# Substitutions in a nanobody designed against Asgard Gar1

The target is the H/ACA RNA-protein complex protein Gar1 from the Asgard group.

Target sequence: MKKLGKVFVVNKNGNLLVKVTKTYRLNSIVVNQQLKRLGKIVDIIGPAKNPYLVINARDAETKPSKGETVYLMDRPSKKPSSSKRKSYSRPKTKK

Starting nanobody, numbered sequentially: QVQLQESGGGLVQPGGSLRLSCAASGTDIRRYTMGWYRQAPGKERELVASITSRGELNYAESVEGRFTISRDNVKNTLYLQMNSLKPEDTAMYYCRDVESGSWGQGTQVTVSS

Backbone model:
């Protein structure tokens, strides 16, 4: 598990803000130290030098707390032989 | 639907060993982070060991060097090898699929002389 940082703010709308030093992939799953699911990264805001992750924690397994350390859960593993030749000029198709 | 069934608990003397098993269905334990938790009476469930989808292992400090988490991809089964057991390891032990949040029913481990 990769350590992200500490919860800076728990908003009333159910979002968490976490100060970070770099950006992370949207929709990545965030857990606490007990591996309880807190939510997903839905946005990255703030200055480029001091970004904040916005985490949607409305469906969190446990109530998140300000100052709590949070972690990035590993992505589900993929088969080693995936044939990936991704075209990257457009987002993945939405229906 | 994820289903988890623990087994292998029992009564053991201090210094003894047990191997817990967690048979999983409705999920592929290779792809997701799996964990063993334990709950002593009157306490919250605490994380004991985890194995990530990438194979990274983590242990609670109280069990480091004594417990080993592993998985068998063919049987889709998670294991916890518990060595050098102490009375403070007495608890109900639970398997968990972290992605789904599913828990097993638990298996009792009692360490007593």
């Amino acid at each position: 598990m990769k350590k992200l940082g500490k919860v800076f703010v728990v908003n009333k709308n159910g979002n968490l803000l976490v100060k970070v030093t770099k950006t992370y992939r949207l929709n990545s799953i965030v857990v606490n130290q007990q591996l309880k699911r807190l939510g997903k990264i839905v946005d990255i805001i703030g200055p480029a030098k001091n970004p904040y992750l916005v985490i949607n924690a409305r469906d969190a397994e446990t109530k998140p707390s300000k100052g709590e350390t949070v972690y990035l859960m590993d992505r589900p593993s993929k088969k080693p032989s995936s044939s990936k030749r991704k075209s990257y000029s457009r987002p993945k198709t939405k229906k | 639907q994820v289903q988890l069934q623990e087994s292998g608990g029992g009564l053991v003397q201090p210094g003894g060993s047990l191997r817990l098993s967690c048979a999983a269905s409705g999920t592929d334990i290779r792809r997701y982070t799996m964990g063993w938790y334990r709950q002593a009476p009157g306490k919250e469930r605490e994380l004991v060991a985890s194995i990530t989808s990438r194979g990274e292992l983590n242990y609670a400090e109280s069990v480091e060097g004594r417990f080993t988490i592993s998985r068998d991809n063919v049987k889709n089964t998670l294991y916890l090898q518990m060595n050098s057991l102490k009375p403070e390891d007495t608890a109900m032990y639970y398997c968990r699929d972290v992605e789904s949040g599913s828990w097993g029913q638990g298996t009792q481990v009692t360490v007593s002389s």

All structures are computed, and each effect comes from comparing predicted interfaces, not from measurement.

## 1. Arg31Lys and Thr33Pro

These CDR1 substitutions are together predicted to be neutral. Arg31 hydrogen-bonds to the backbone of Gar1 Ser77, whereas lysine only grazes the target's Arg75 and Pro76. Pro33 keeps threonine's packing against Gar1 Met1 and adds Met73, which may offset the lost bonds. The starting design remains the parent, the design on which the next variant is built.

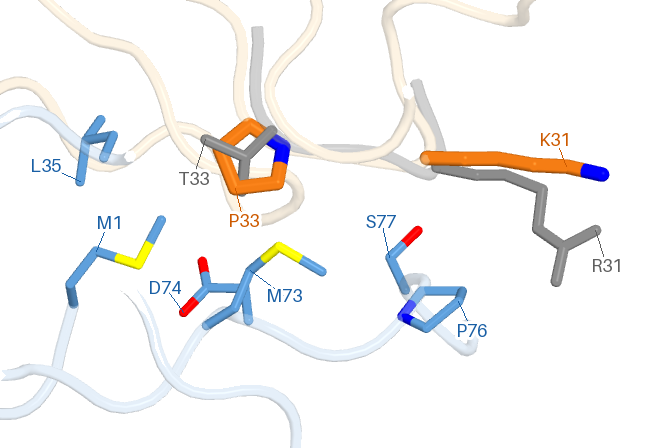
Arg31Lys and Thr33Pro near Gar1 Met1, Met73 and Ser77, with old side chains in gray, new ones in orange and target residues in blue. Throughout, dashed lines are the polar contacts of just the one model drawn; a bond that most other predictions lack is treated as absent in the text.

## 2. Arg54Asp and Glu99Tyr

This pair gives a predicted gain. In CDR3, Glu99 has only glancing contacts, while tyrosine packs against Gar1 Met73 and Pro76, nonpolar partners well suited to an aromatic ring. In CDR2, Asp54 puts a like charge near Gar1 Asp74, which arginine hardly reached, but the binder's Glu56 no longer lies close to that acid. The tyrosine is the likelier source of the gain, and both substitutions are carried forward.

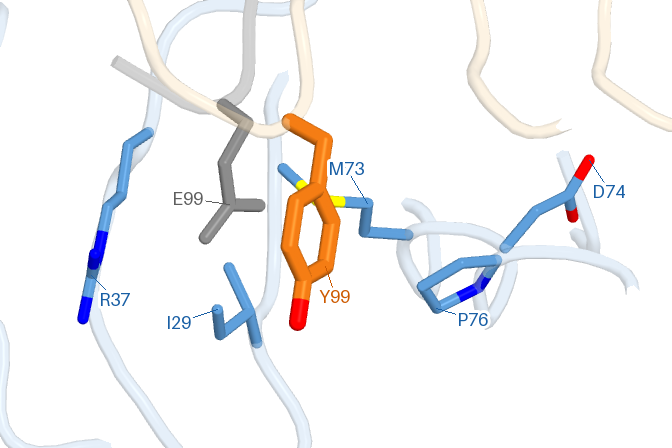
Glu99Tyr with Gar1 Met73 and Pro76.

## 3. Arg30Glu and Thr33Pro

Computed binding goes up with these CDR1 substitutions. Glu30 gives up arginine's hydrogen bond to Gar1 Ser77 and its packing on Pro80, and only brushes Ser81. The binder repositions, with residue 33 now resting on Gar1 Asp74 instead of Met1. Binder Ser53 gains contacts with the target's Asp74, Pro76 and Ser77, and the repulsion between binder Asp54 and Gar1 Asp74 disappears. A better seating of CDR2 may explain the result. This variant becomes the parent.

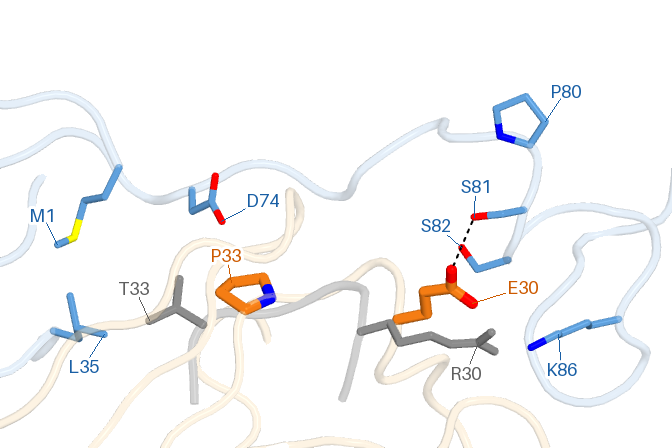
Arg30Glu and Thr33Pro near Gar1 Met1, Asp74, Pro80 and Ser81.

## 4. Asp28Leu and Arg31Leu

Two leucines in CDR1 bring a large predicted loss. Leu28 packs on Gar1 Pro80, where aspartate had little contact, and Leu31 lies against Lys79 of the target, but Arg31's hydrogen bonds to Gar1 Ser77 are gone. The pose shifts, costing binder Ser53 its packing and framework Arg45 its bond to Gar1 Lys36, and returning binder Asp54 to the vicinity of Gar1 Asp74. The new nonpolar contacts apparently cannot compensate, and the parent is kept.

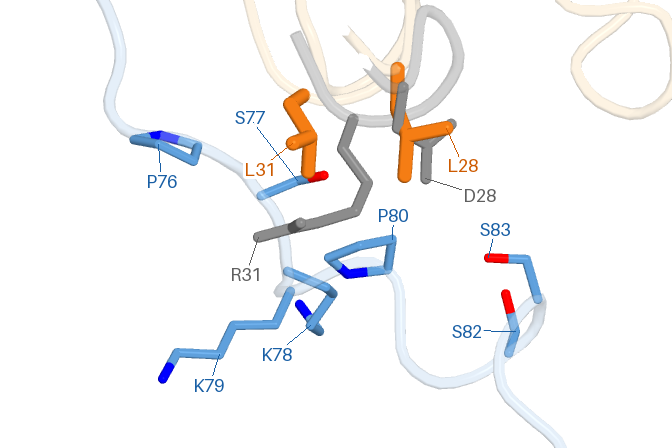
Asp28Leu and Arg31Leu beside Gar1 Ser77, Lys79 and Pro80.

## 5. Pro33Lys and Tyr99Arg

This variant is predicted to be severely damaging, and the model cannot place it reliably. In the parent, Pro33 in CDR1 rests on Gar1 Asp74, and Tyr99 in CDR3 covers the target's Met73 and Pro76. Long, flexible cations may be poor replacements for these rings, especially on a target already rich in lysine and arginine. Neither is adopted.

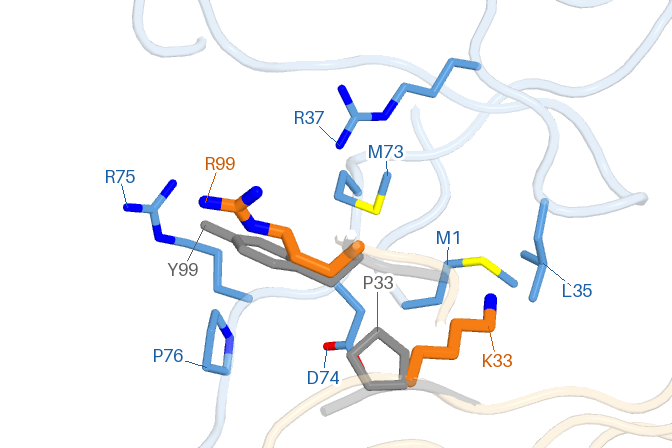
Pro33Lys and Tyr99Arg overlaid on the parent's pose, near Gar1 Met73, Asp74 and Pro76.

## 6. Thr52Asn and Ser53Gly

With these CDR2 substitutions the nanobody is more likely to bind, by the model. Thr52 scarcely reaches the target in the parent, whereas asparagine packs against Gar1 Asp74 and hydrogen-bonds to it, as suits an amide facing a carboxylate. Gly53 surrenders serine's bonds to Gar1 Asp74 and Arg75 and its packing on Pro76 and Ser77, while binder Glu56 gains a bond to the backbone of Gar1 Met1. Glycine may give the loop the freedom to make these new contacts. Both substitutions enter the parent.

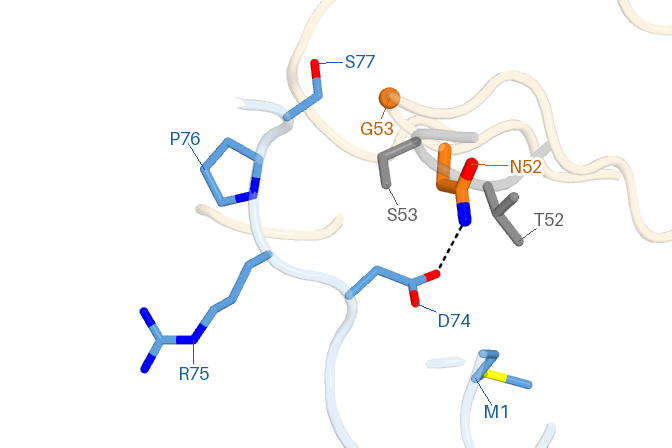
Thr52Asn and Ser53Gly facing Gar1 Asp74, Arg75, Pro76 and Ser77.

## 7. Ser50His and Glu56Tyr

Computed binding goes down with this CDR2 pair. His50 packs against Gar1 Leu35, which serine only skims, but Tyr56 loses glutamate's hydrogen bond to the backbone of Gar1 Met1 and makes little contact in return. The lost bond may outweigh the added packing. The parent stands.

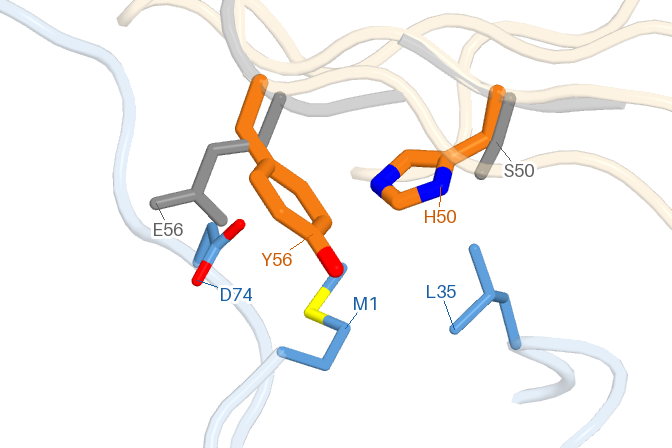
Ser50His and Glu56Tyr with Gar1 Met1 and Leu35.

## 8. Glu56Gln and Val98Tyr

The pair is predicted to be strongly deleterious, leaving no dependable model of the complex. In the parent, Glu56 in CDR2 bonds to Gar1 Met1, and Val98 in CDR3 packs on Gar1 Leu35. Glutamine is close to glutamate in shape, so crowding by the much larger tyrosine is the more plausible cause, though it is not tested alone. Both are discarded.

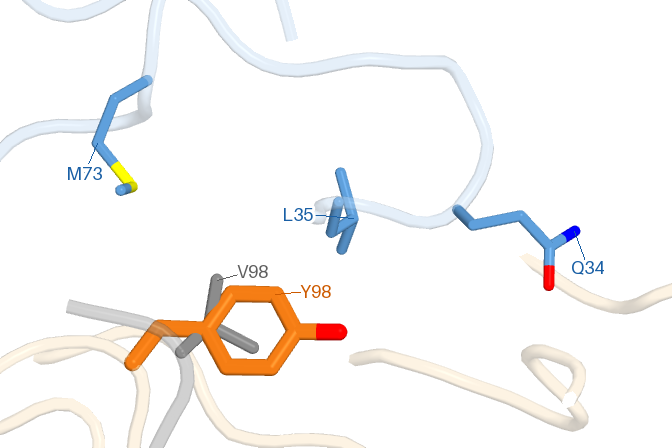
Val98Tyr overlaid on the parent's pose, beside Gar1 Leu35 and Met73.

## 9. Tyr32Lys and Arg96Leu

The nanobody is far less likely to bind, by the model, and has no well-defined position on the target. In the parent, Tyr32 in CDR1 packs on Gar1 Pro76, while Arg96 in CDR3 forms a salt bridge with Gar1 Glu61 and a hydrogen bond to the backbone of Leu35. Leucine can make neither of arginine's interactions, and lysine lacks a flat face for the proline. The parent is unchanged.

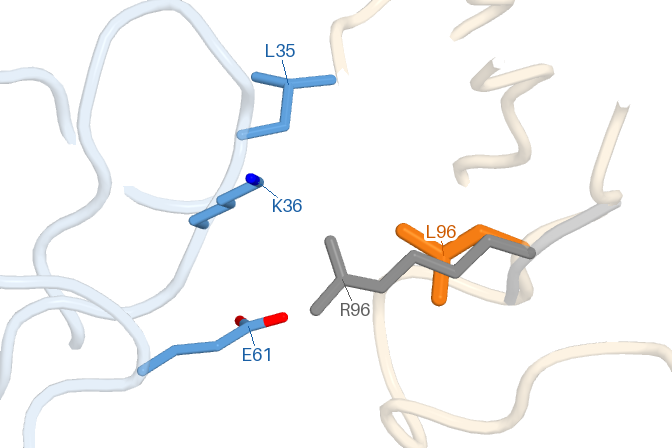
Arg96Leu overlaid on the parent's pose, near Gar1 Leu35 and Glu61.

## 10. Asp28Asn and Gly53Ser

A large predicted loss follows these substitutions. Position 28 in CDR1 has no consistent target contact as either residue. In CDR2, Ser53 regains bonds to Gar1 Asp74 and Arg75 and packs on Pro76 and Ser77, yet the pose shifts and binder Glu56 loses its bond to Gar1 Met1. The contacts alone do not explain so large a drop, although the loop may favor glycine once Asn52 is beside it. The variant is set aside.

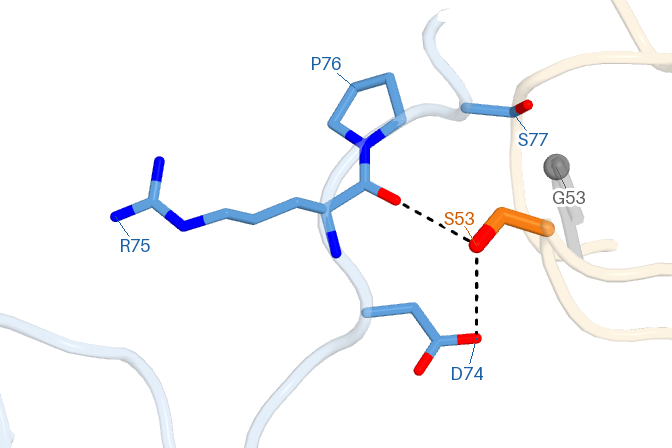
Gly53Ser with Gar1 Asp74, Arg75, Pro76 and Ser77.

## 11. Arg31Met and Gly53Asn

Computed binding goes down sharply. Met31 in CDR1 keeps the main-chain bond to Gar1 Ser77 and packs on Ser77 and Lys78, but lacks arginine's further bond to that serine. Asn53 in CDR2 gains a bond to the backbone of Gar1 Arg75. As the binder moves, its Pro33 and Asn52 stop packing on Gar1 Asp74, and its Asp54 draws near that acid. A side chain at 53 may again be unsettling the loop, though methionine could share the cost. Neither substitution is kept.

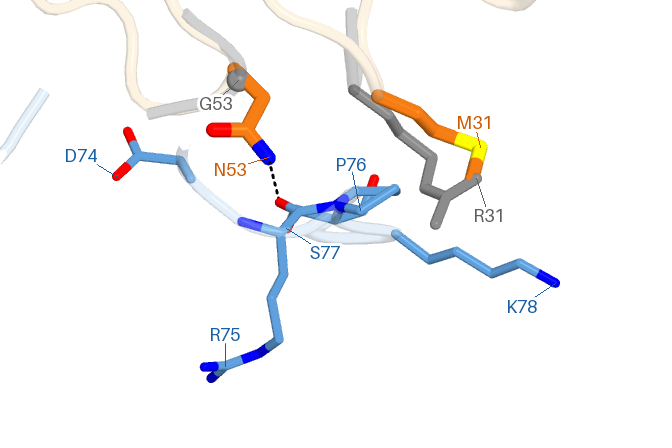
Arg31Met and Gly53Asn near Gar1 Asp74, Arg75, Ser77 and Lys78, with the parent overlaid on the variant's pose.

## 12. Asp28Asn and Tyr32Leu

This CDR1 pair is predicted to be deleterious. Residue 28 still has no stable partner, and Leu32 packs on Gar1 Pro76 as tyrosine does. Binder Tyr99 adds a contact with Gar1 Arg75, but binder Arg31 loses a hydrogen bond to the target's Ser77. The aromatic ring may help position the neighboring arginine, or Asp28 may support the loop indirectly. The parent is retained.

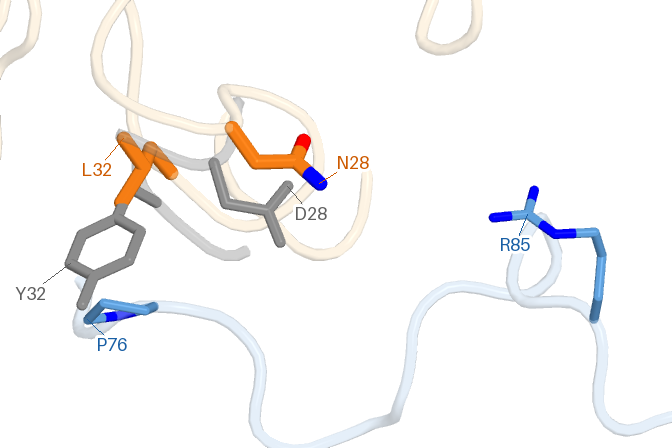
Asp28Asn and Tyr32Leu with Gar1 Pro76 and Arg85.

## 13. Tyr32Phe and Arg96Ile

These substitutions are predicted to be highly damaging, with no trustworthy pose. Phenylalanine preserves the CDR1 ring that meets Gar1 Pro76, whereas isoleucine in CDR3 cannot reproduce arginine's bonds to Gar1 Glu61 and Leu35. Read with variant 9, this points to the loss of Arg96 as the main cause. The variant is dropped.

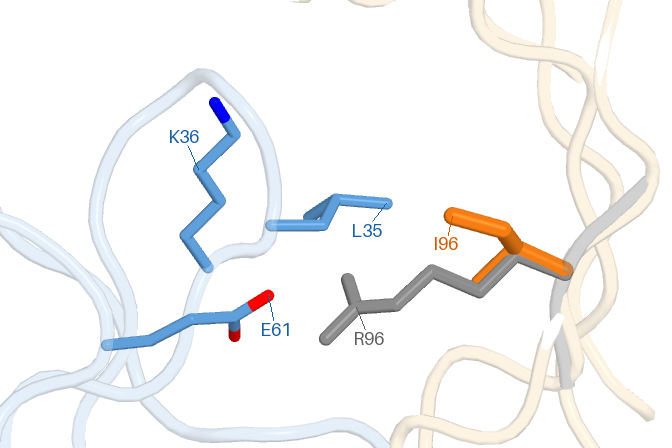
Arg96Ile overlaid on the parent's pose, near Gar1 Leu35 and Glu61.

## 14. Glu30Arg and Asn52Thr

Restoring these starting residues gives a large predicted loss, and the model finds no convincing placement. In the parent, Glu30 in CDR1 lies against Gar1 Pro80, and Asn52 in CDR2 bonds to Gar1 Asp74. Arginine may be disfavored beside the target's basic tail, and threonine may no longer reach the aspartate. The starting design accommodates both, so their effect appears to depend on the other substitutions. The parent stays.

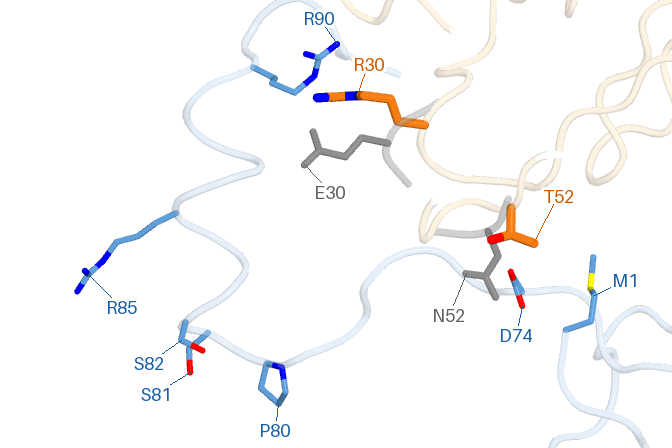
Glu30Arg and Asn52Thr near Gar1 Asp74, Pro80, Arg85 and Arg90.

## 15. Asn58Lys and Val98Ile

This pair is predicted to be beneficial. In CDR2, Asn58 has no lasting contact, whereas the longer lysine packs on Gar1 Met1. In CDR3, isoleucine keeps valine's contact with Gar1 Leu35 and extends to Met73. One extra carbon seems to fill this nonpolar site without the bulk of tyrosine. Both are carried forward.

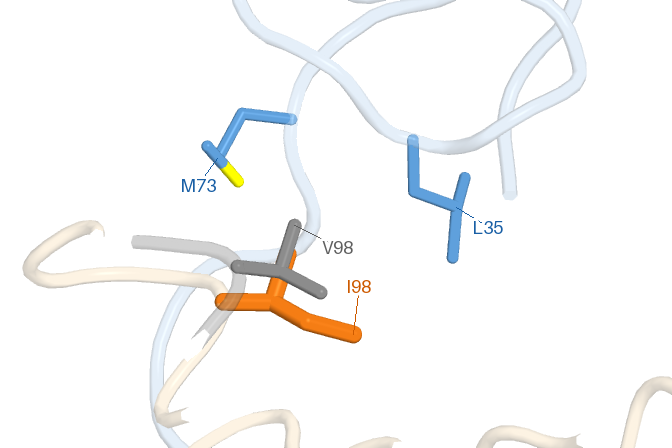
Val98Ile with Gar1 Leu35 and Met73.

## 16. Asn52Thr and Lys58Arg

These CDR2 substitutions make binding much less likely, by the model. Thr52 loses asparagine's bond and packing with Gar1 Asp74, and binder Pro33 slips from that residue to Gar1 Met1. Arg58 trades lysine's packing on Met1 for a bond to the backbone of Gar1 Gln33. Together with variant 14, this suggests that the amide at 52 matters. The parent is kept.

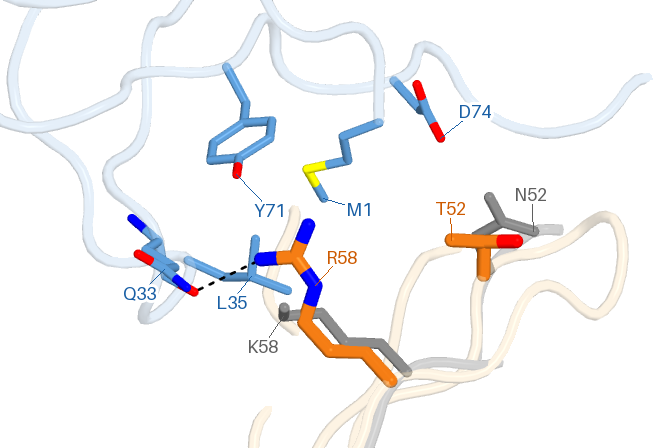
Asn52Thr and Lys58Arg with Gar1 Met1, Gln33 and Asp74.

## The final design and what Gar1 favors

Variant 15 is the best design, a large predicted gain over the start, with a confidently modelled interface. It carries Arg30Glu, Thr33Pro, Thr52Asn, Ser53Gly, Arg54Asp, Asn58Lys, Val98Ile and Glu99Tyr.

Final sequence: QVQLQESGGGLVQPGGSLRLSCAASGTDIERYPMGWYRQAPGKERELVASINGDGELKYAESVEGRFTISRDNVKNTLYLQMNSLKPEDTAMYYCRDIYSGSWGQGTQVTVSS

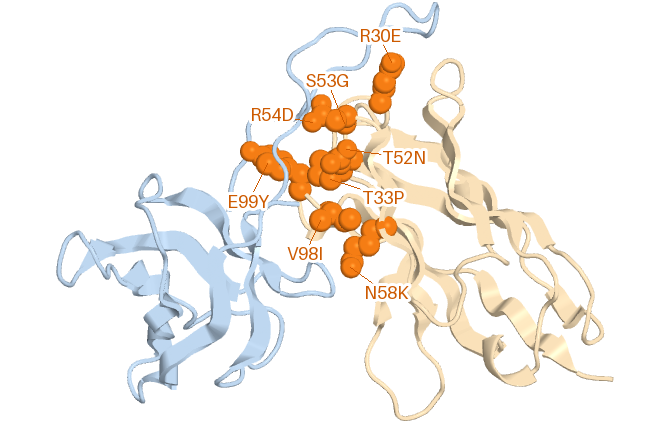
The final complex, with Gar1 in pale blue, the nanobody in pale orange and side chains that differ from the start as orange spheres.

Because substitutions come in pairs, preferences at single positions are inferences. In CDR3, the predictions favor Arg96 to pair with Gar1 Glu61, a mid-sized aliphatic residue at 98 for the target's Leu35 and Met73, and an aromatic ring at 99 over its Met73 and Pro76. In CDR2, they favor an amide at 52 for Gar1 Asp74, glycine at 53, and Lys58 against Gar1 Met1. In CDR1, they favor Arg31 bonding to the backbone of Gar1 Ser77, Tyr32 on Gar1 Pro76 and a compact Pro33 on Gar1 Asp74. Framework residues Tyr37, Glu44, Arg45 and Leu47, never varied, complete the interface along the target's Gln34 to Lys36.

The predictions disfavor variants with a nonpolar residue at binder position 31 or 96, a bulky ring at 98, or cations at both 33 and 99. They also disfavor those that replace Glu56, or that undo either Asn52 or Gly53 once both are in place. Added contacts are not enough in themselves, since several variants gain them while computed binding goes down.